# Fitting a nanobody to a mixed surface on a putative enzyme

This site on the target, a putative enzyme, mixes acidic and hydroxyl-bearing side chains with nonpolar ones across helices, a strand and loops. A binder must cover the nonpolar surface while compensating polar groups for the water it displaces. All structures and outcomes here are computed predictions, untested by experiment.

Target sequence: MAAGFNEHLGFTITDSGPERVAATVVLGPEHHQPFGIVHGGVYCAIVETLASIGGSEYWTGPGRTVVGVNNNTDFLRAVSEGTLSAEALPIHRGRTQQLWAVTLTGEDGKLVARGQVRLANLERPTS

Starting nanobody: QVQLVESGGGLVRPGGSLRLSCAASGSVLLINLMGWYRQAPGKQRELVARISKGGDTEYADSVKGRFTISRDNAKNAVYLQMNSLKPEDTAVYYCNAEEVYFGGKQYWGQGTQVTVSS

Computed backbone of the complex, before any changes:
């Protein structure tokens, strides 16, 4: 079950694993900022989510979780609607940290946004 | 929705071996952890072994060295090789699968009976 903020983003995962995460996002009025284009924060949220999924695919086990540390996302084209394709690929995966790159492209194949997310690998005692 | 189908249970003598299989079908893209739990009569369900999509494993202390879990990601299937079986391993064995990230939703099979007796 999708929960909370991620459900409101309206994306569909099409591939998931420690080497790649892919999704589509259908954009519309619910994603708009006051002047009618997609809010830049929406791209940040998509980038964060896909990186977090990929990082979680890699860093799994009892008491293990992954948290975001930094999200640097560039907004390269204004769009108001349509379907984006999103892809997350690892740059670096270590014992304590990960770095993931995420790209969002429009239906025409052109880049709409891209970001990098640094993640911290955490582990808590299970008992 | 994810469906898990177990097979391979049965009756064996102490010291024998069995191999359990579990295949996942349905919306399997977000399934990362798969494995086996067991429940003996009057006892709580306990972890036996589990394995991630990337191949990382975890075993209960009581089965280390005797049981080996493996996984075929292309088939979305996991296998439990159970060697040197003891009467204490008698239980219903349940396949389990867990989704990554989105709240850790878990899925369970119907269970397969393993009985170890002389």
């Amino acid at each position: 079950m999708a929960a909370g903020f991620n459900e409101h983003l309206g994306f569909t995962i099409t591939d998931s694993g420690p080497e790649r995460v892919a999704a589509t996002v259908v954009l519309g009025p619910e994603h708009h900022q006051p002047f009618g284009i997609v809010h830049g924060g929406v791209y940040c949220a998509i980038v964060e989510t896909l990186a977090s999924i990929g990082g979680s695919e890699y860093w799994t086990g009892p008491g293990r979780t992954v948290v975001g540390v930094n999200n640097n996302t560039d907004f390269l084209r204004a769009v108001s609607e349509g379907t984006l394709s999103a892809e997350a690929l690892p740059i670096h995966r270590g014992r304590t940290q990960q770095l993931w790159a995420v790209t969002l492209t429009g239906e025409d194949g052109k880049l709409v946004a891209r970001g990098q997310v640094r993640l911290a690998n955490l582990e808590r005692p299970t008992s | 929705q994810v469906q898990l189908v177990e097979s391979g249970g049965g009756l064996v003598r102490p010291g024998g071996s069995l191999r359990l299989s579990c295949a996942a079908s349905g919306s399997v893209l977000l399934i990362n952890l798969m494995g086996w739990y067991r429940q003996a009569p009057g006892k709580q369900r306990e972890l036996v072994a589990r394995i991630s999509k990337g191949g990382d494993t975890e075993y209960a202390d009581s089965v280390k060295g005797r049981f080996t879990i493996s996984r075929d990601n292309a088939k979305n299937a996991v296998y439990l090789q159970m060697n040197s079986l003891k009467p204490e391993d008698t239980a219903v064995y349940y396949c389990n699968a867990e989704e990554v990230y989105f709240g850790g939703k878990q899925y369970w099979g119907q269970g397969t009976q393993v009985t170890v007796s002389s």

Numbering is sequential along each chain rather than by an antibody scheme. The nanobody's binding loops are CDR1, CDR2 and CDR3. Each design modifies the baseline, the best design so far.

## L29I+Y101D

L29I+Y101D greatly underperforms the starting nanobody in silico. Originally, CDR1's Leu29 touches target Thr14, while CDR3's Tyr101 lies against the target's helical Thr49, Ser52 and Ile53. The variant has no reliable placement. Burying aspartate's charge could be costly, but neither replacement is isolated.

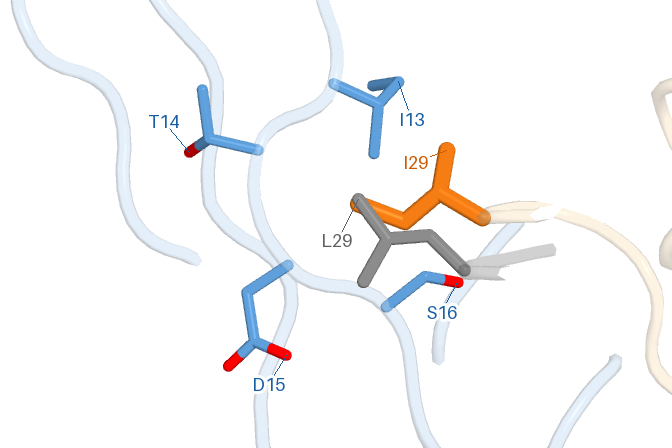
L29I beside target Ile13 to Ser16, with the old side chain gray, the new one orange and target residues blue. Each close-up shows one of several predicted models, with close polar atoms joined by dashes; the text goes by what most predictions agree on, which may be fewer bonds.

## V100H

V100H is predicted to impair binding severely. Val100 in CDR3 rests against target Ser56 and Glu57; with histidine, no dependable arrangement emerges. The larger, more polar ring may fit poorly against this helix.

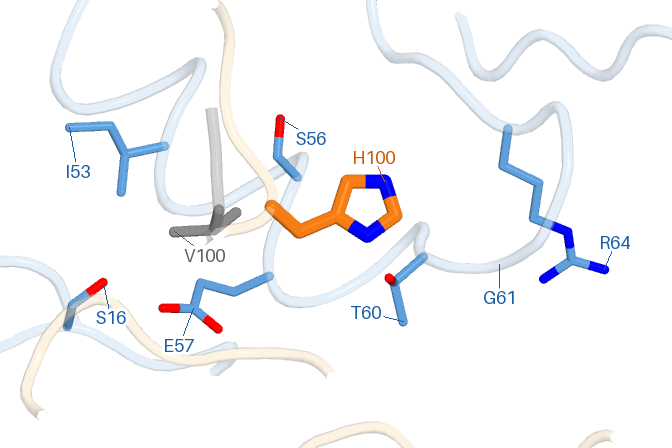
V100H laid onto the baseline's pose, near target Ser56, Glu57 and Thr60.

## G54L

G54L is expected to enhance affinity and enters the baseline. Gly54 in CDR2 has no consistent partner, whereas leucine reaches target Pro18 and Tyr58. Covering their rings plausibly buries nonpolar surface, outweighing the loss of binder Asn32's packing against target Glu57.

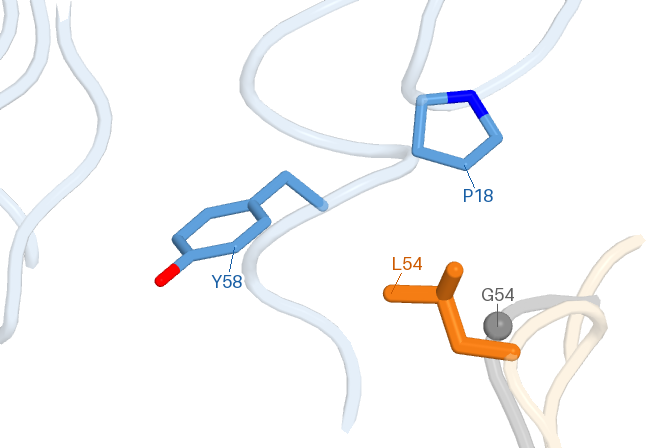
G54L with target Pro18 and Tyr58.

## V100P

V100P is predicted to be very harmful. Valine's contacts with target Ser56 and Glu57 give way to an uncertain placement. Proline restricts the backbone and lacks an amide hydrogen, so it may distort CDR3.

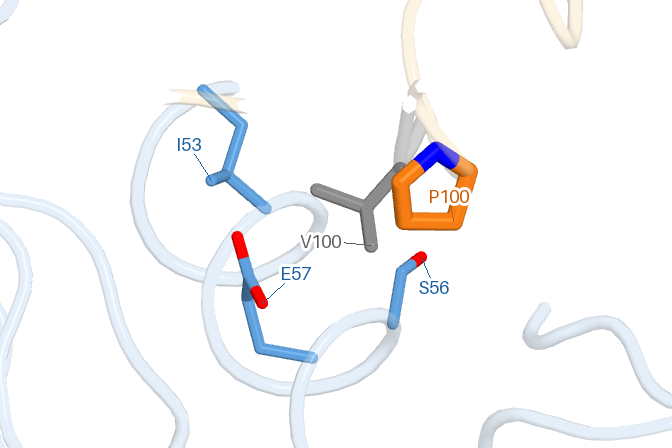
V100P with target Ile53, Ser56 and Glu57.

## R50M

R50M outperforms the baseline in silico and is kept. Both side chains at this CDR2 position touch target Pro62, so the contacts do not explain the gain. Uncharged methionine may simply be easier to bury beside a proline ring.

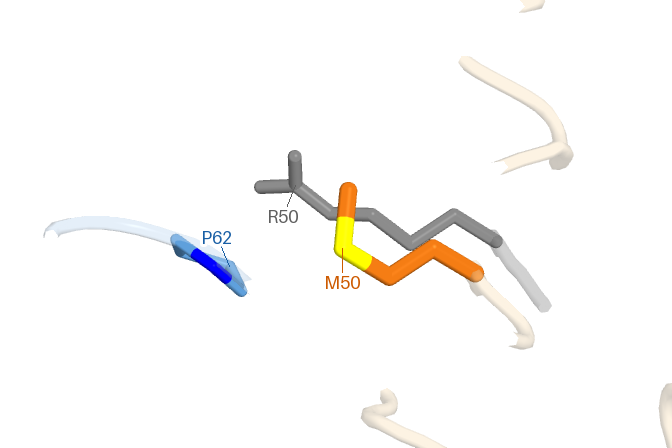
R50M with target Pro62.

## Y101L

Y101L is expected to reduce affinity sharply. Tyrosine spans target Thr49, Ser52 and Ile53, but leucine retains only Ile53. Binder Leu33 also loses target Thr60, and binder Phe102 loses target Ile53. The broad ring may both cover the helix and help position other contacts.

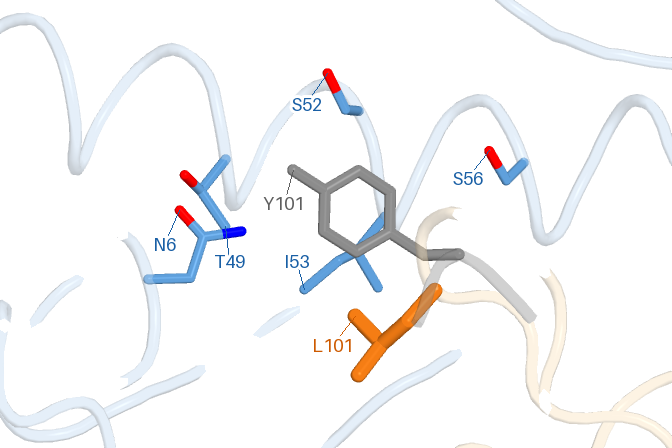
Y101L with target Thr49, Ser52 and Ile53.

## L33W

With L33W, the design underperforms badly in silico. Leu33 in CDR1 sits against the target loop at Thr60 and Gly61, while the tryptophan variant cannot be placed reliably. Its double ring may need more room than this spot offers.

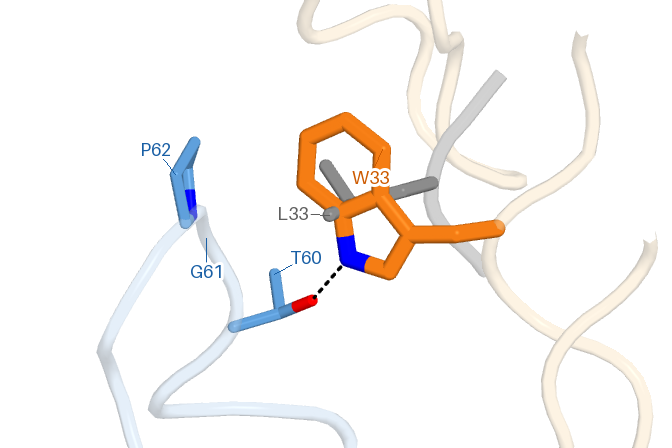
L33W with target Thr60, Gly61 and Pro62.

## N32Y+Y101H

N32Y+Y101H is predicted to impair binding greatly. In the baseline, CDR1's Asn32 hydrogen-bonds to target Glu57's side chain and backbone and touches Thr60, while binder Tyr101 covers the helix. The variant's contacts are uncertain. Crowding at position 32, a smaller ring at 101, or both could be responsible.

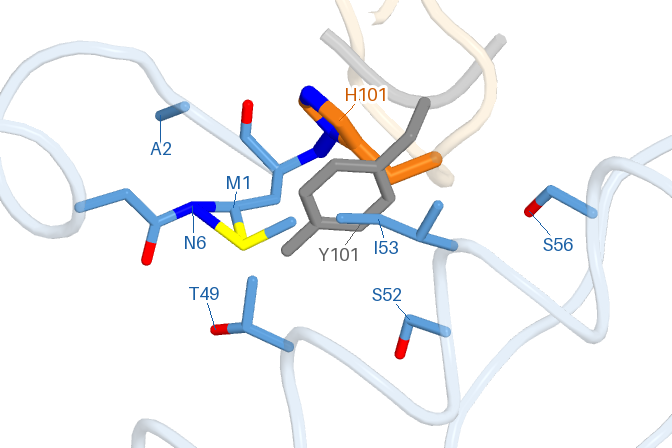
Y101H with target Thr49, Ser52 and Ile53.

## K53G+Y101S

Together, K53G+Y101S are expected to reduce affinity steeply. Lys53 in CDR2 forms a salt bridge with target Glu57 and a hydrogen bond to target Ser16's backbone. Glycine removes that side chain, and serine removes binder Tyr101's ring from the helix. No trustworthy complex emerges, and the effects cannot be separated.

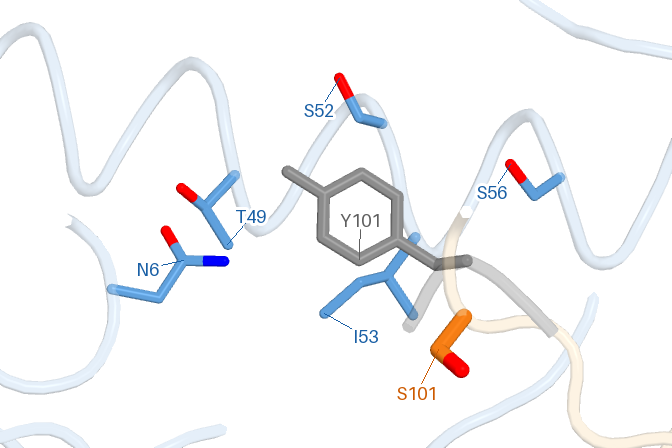
Y101S laid onto the baseline's pose, near target Thr49, Ser52 and Ile53.

## N32S+S52N

N32S+S52N is predicted to improve binding, and both replacements carry forward. Binder Ser32 keeps a hydrogen bond to target Glu57 but gives up asparagine's bond to that residue's backbone and its contact with target Thr60. In CDR2, Ser52 only grazes Thr60, whereas Asn52 rests against it and hydrogen-bonds to it.

Elsewhere, binder Leu30 gains target Ile13, binder Lys53 gains target Pro18, and binder Leu33 loses target Gly61. The loops may settle into a closer fit, though neither replacement can be credited alone.

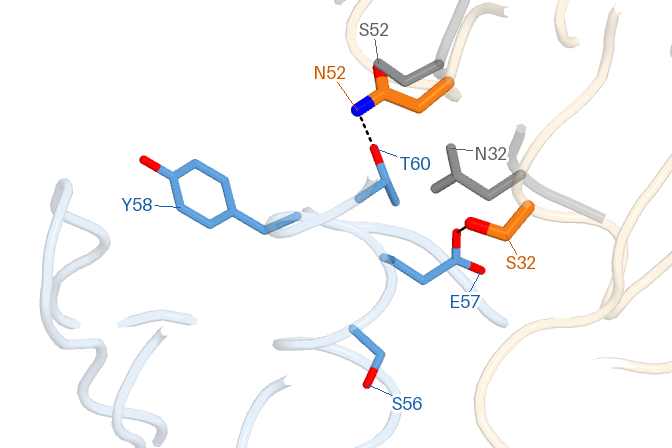
N32S+S52N with target Ser56, Glu57, Tyr58 and Thr60.

## L29F+L30K

L29F+L30K is predicted to be highly harmful. Binder Leu29 now lies along target Ile13, Thr14 and Asp15, with its neighbour Leu30 also touching Ile13. The variant lacks a reliable placement, perhaps because this strand accommodates the bulkier ring or the new charge poorly.

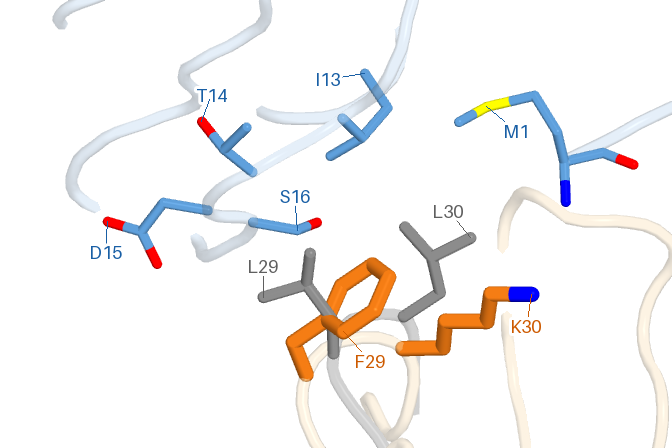
L29F+L30K with target Met1 and Ile13 to Ser16.

## N52Q

N52Q underperforms by a wide margin in silico. Asparagine hydrogen-bonds to target Thr60; glutamine leaves the binding arrangement uncertain. It carries the same amide one carbon farther out, suggesting that reach matters as much as chemistry here.

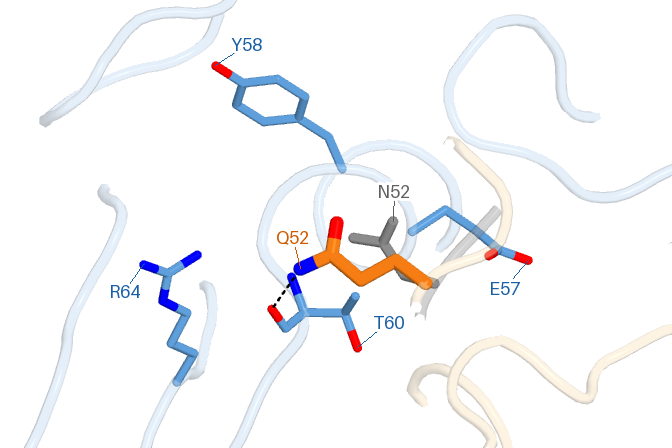
N52Q with target Glu57, Tyr58, Thr60 and Arg64.

## V100R

V100R is expected to reduce affinity. Arginine trades valine's contacts with target Ser56 and Glu57 for contact with target Thr60 and a hydrogen bond to target Arg64's backbone. Binder Phe102 also loses target Asn6. The new bond apparently cannot repay the lost fit against the helix.

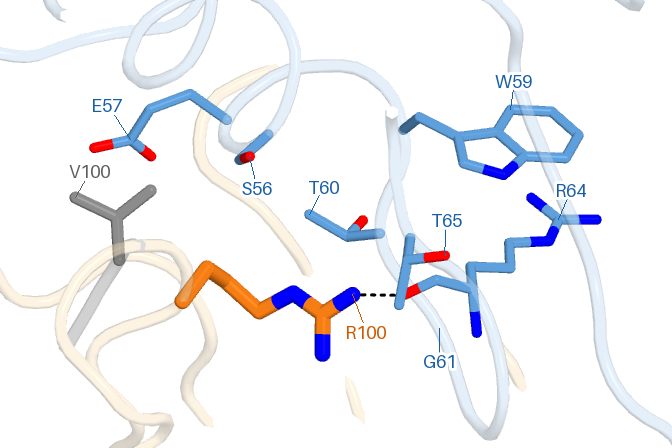
V100R with target Ser56, Glu57, Thr60 and Arg64.

## V100P+Y101L

The combination V100P+Y101L is predicted to impair binding severely. Binder Pro100 retains target Ser56 and Glu57, while binder Leu101 touches target Met1, Ser52, Ile53 and Ser56, making a backbone hydrogen bond to the last. However, position 101 loses target Thr49, binder Asn52 loses its packing against target Thr60, and binder Phe102 loses target Met1 and Asn6. Each replacement also underperforms alone on an earlier baseline, and plentiful local contacts do not rescue the pair.

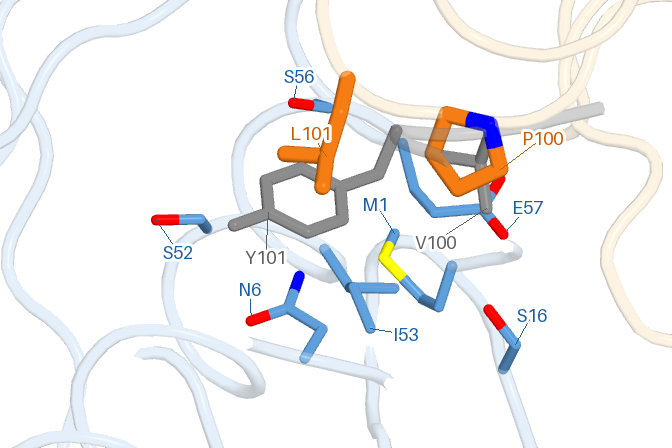
V100P+Y101L with target Met1, Ser52, Ile53, Ser56 and Glu57.

## Y101V

Y101V is predicted to be harmful. Tyrosine's coverage of target Thr49, Ser52 and Ile53 gives way to a faint brush with Ser56, and binder Phe102 loses target Met1 and Ile53. Valine seems too small to span this surface.

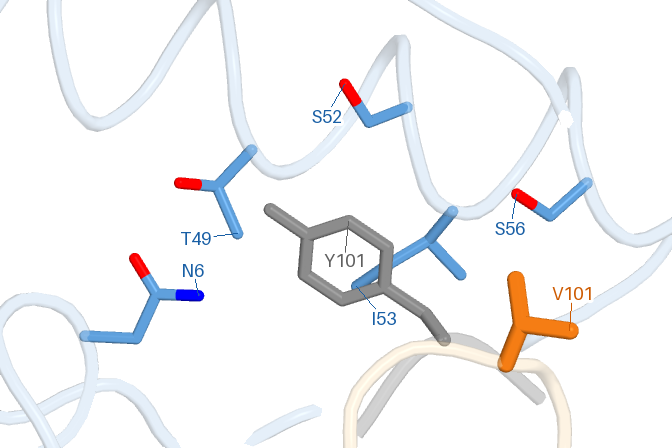
Y101V with target Thr49, Ser52, Ile53 and Ser56.

## L29I+K53N

In silico, L29I+K53N strongly underperforms the baseline. Isoleucine moves the branch point of binder Leu29, which follows the target strand. Asparagine lacks the charge and reach with which binder Lys53 engages target Glu57, Ser16 and Pro18. Either change could matter, and the new contacts cannot be assigned reliably.

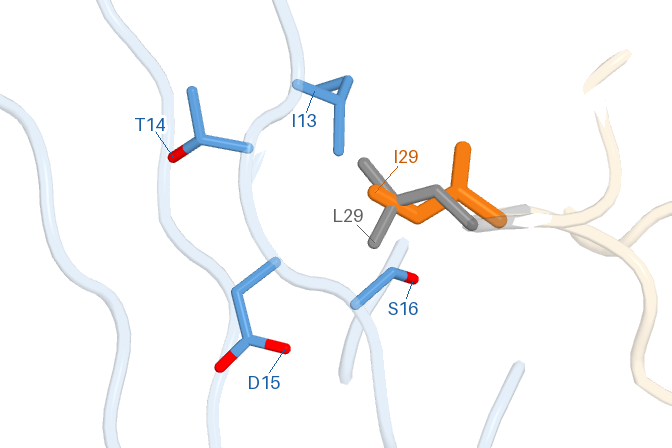
L29I with target Ile13 to Ser16.

## L29Q

L29Q is expected to reduce affinity greatly. Where leucine fits against target Ile13, Thr14 and Asp15, glutamine only skims these and target Ser16 and Glu57. Binder Met50 loses target Pro62, and binder Phe102 loses target Met1. A flexible polar side chain seems a poor substitute for leucine's nonpolar shape.

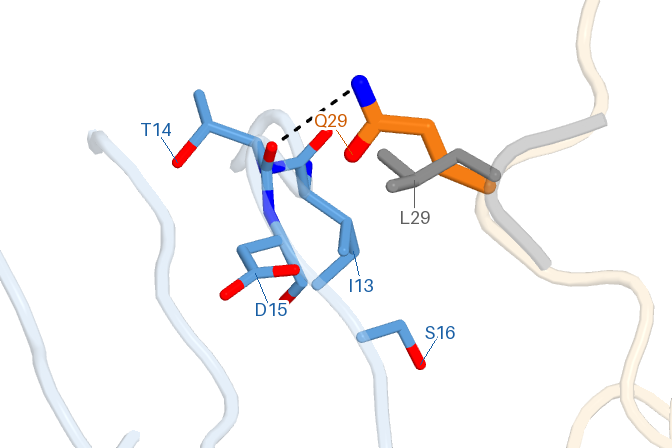
L29Q with target Ile13 to Ser16.

## What the target wants

The best design is G54L+R50M+N32S+S52N. It far outperforms the start in silico, and its interface is predicted with moderate confidence.

Final nanobody: QVQLVESGGGLVRPGGSLRLSCAASGSVLLISLMGWYRQAPGKQRELVAMINKLGDTEYADSVKGRFTISRDNAKNAVYLQMNSLKPEDTAVYYCNAEEVYFGGKQYWGQGTQVTVSS

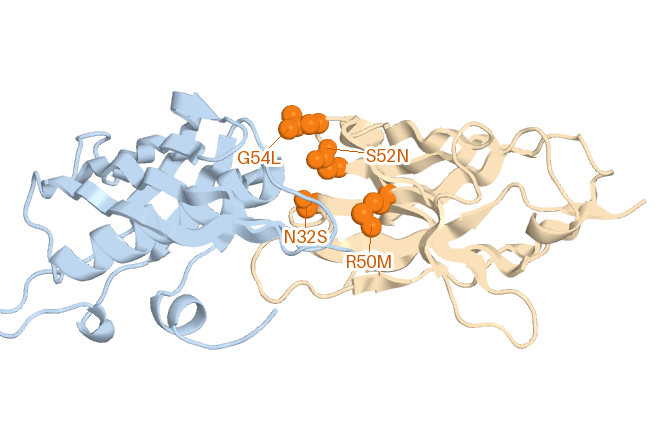
The final complex, with the target pale blue, the binder pale orange and side chains that differ from the start as orange spheres.

Against the target helix running through Thr49 to Glu57, the predictions favor the binder's compact Val100 and broad Tyr101, with aromatic Phe102 alongside. They also favor nonpolar side chains on the surrounding patches: binder Leu29 and Leu30 at the target's Ile13 strand, binder Leu33 at target Thr60, binder Met50 at target Pro62, and binder Leu54 at target Pro18 and Tyr58.

The favored polar side chains have closely matched reach. Binder Lys53 pairs with target Glu57 and bonds to target Ser16's backbone. Binder Ser32 and Asn52, favored as a pair, hydrogen-bond to target Glu57 and Thr60 respectively.

In the binder, the predictions argue against smaller residues at 101; histidine, proline or arginine at 100; tryptophan at 33; and glutamine at 29 or 52. Replacing Lys53 or charging position 30 also looks risky, although that evidence comes only from paired replacements.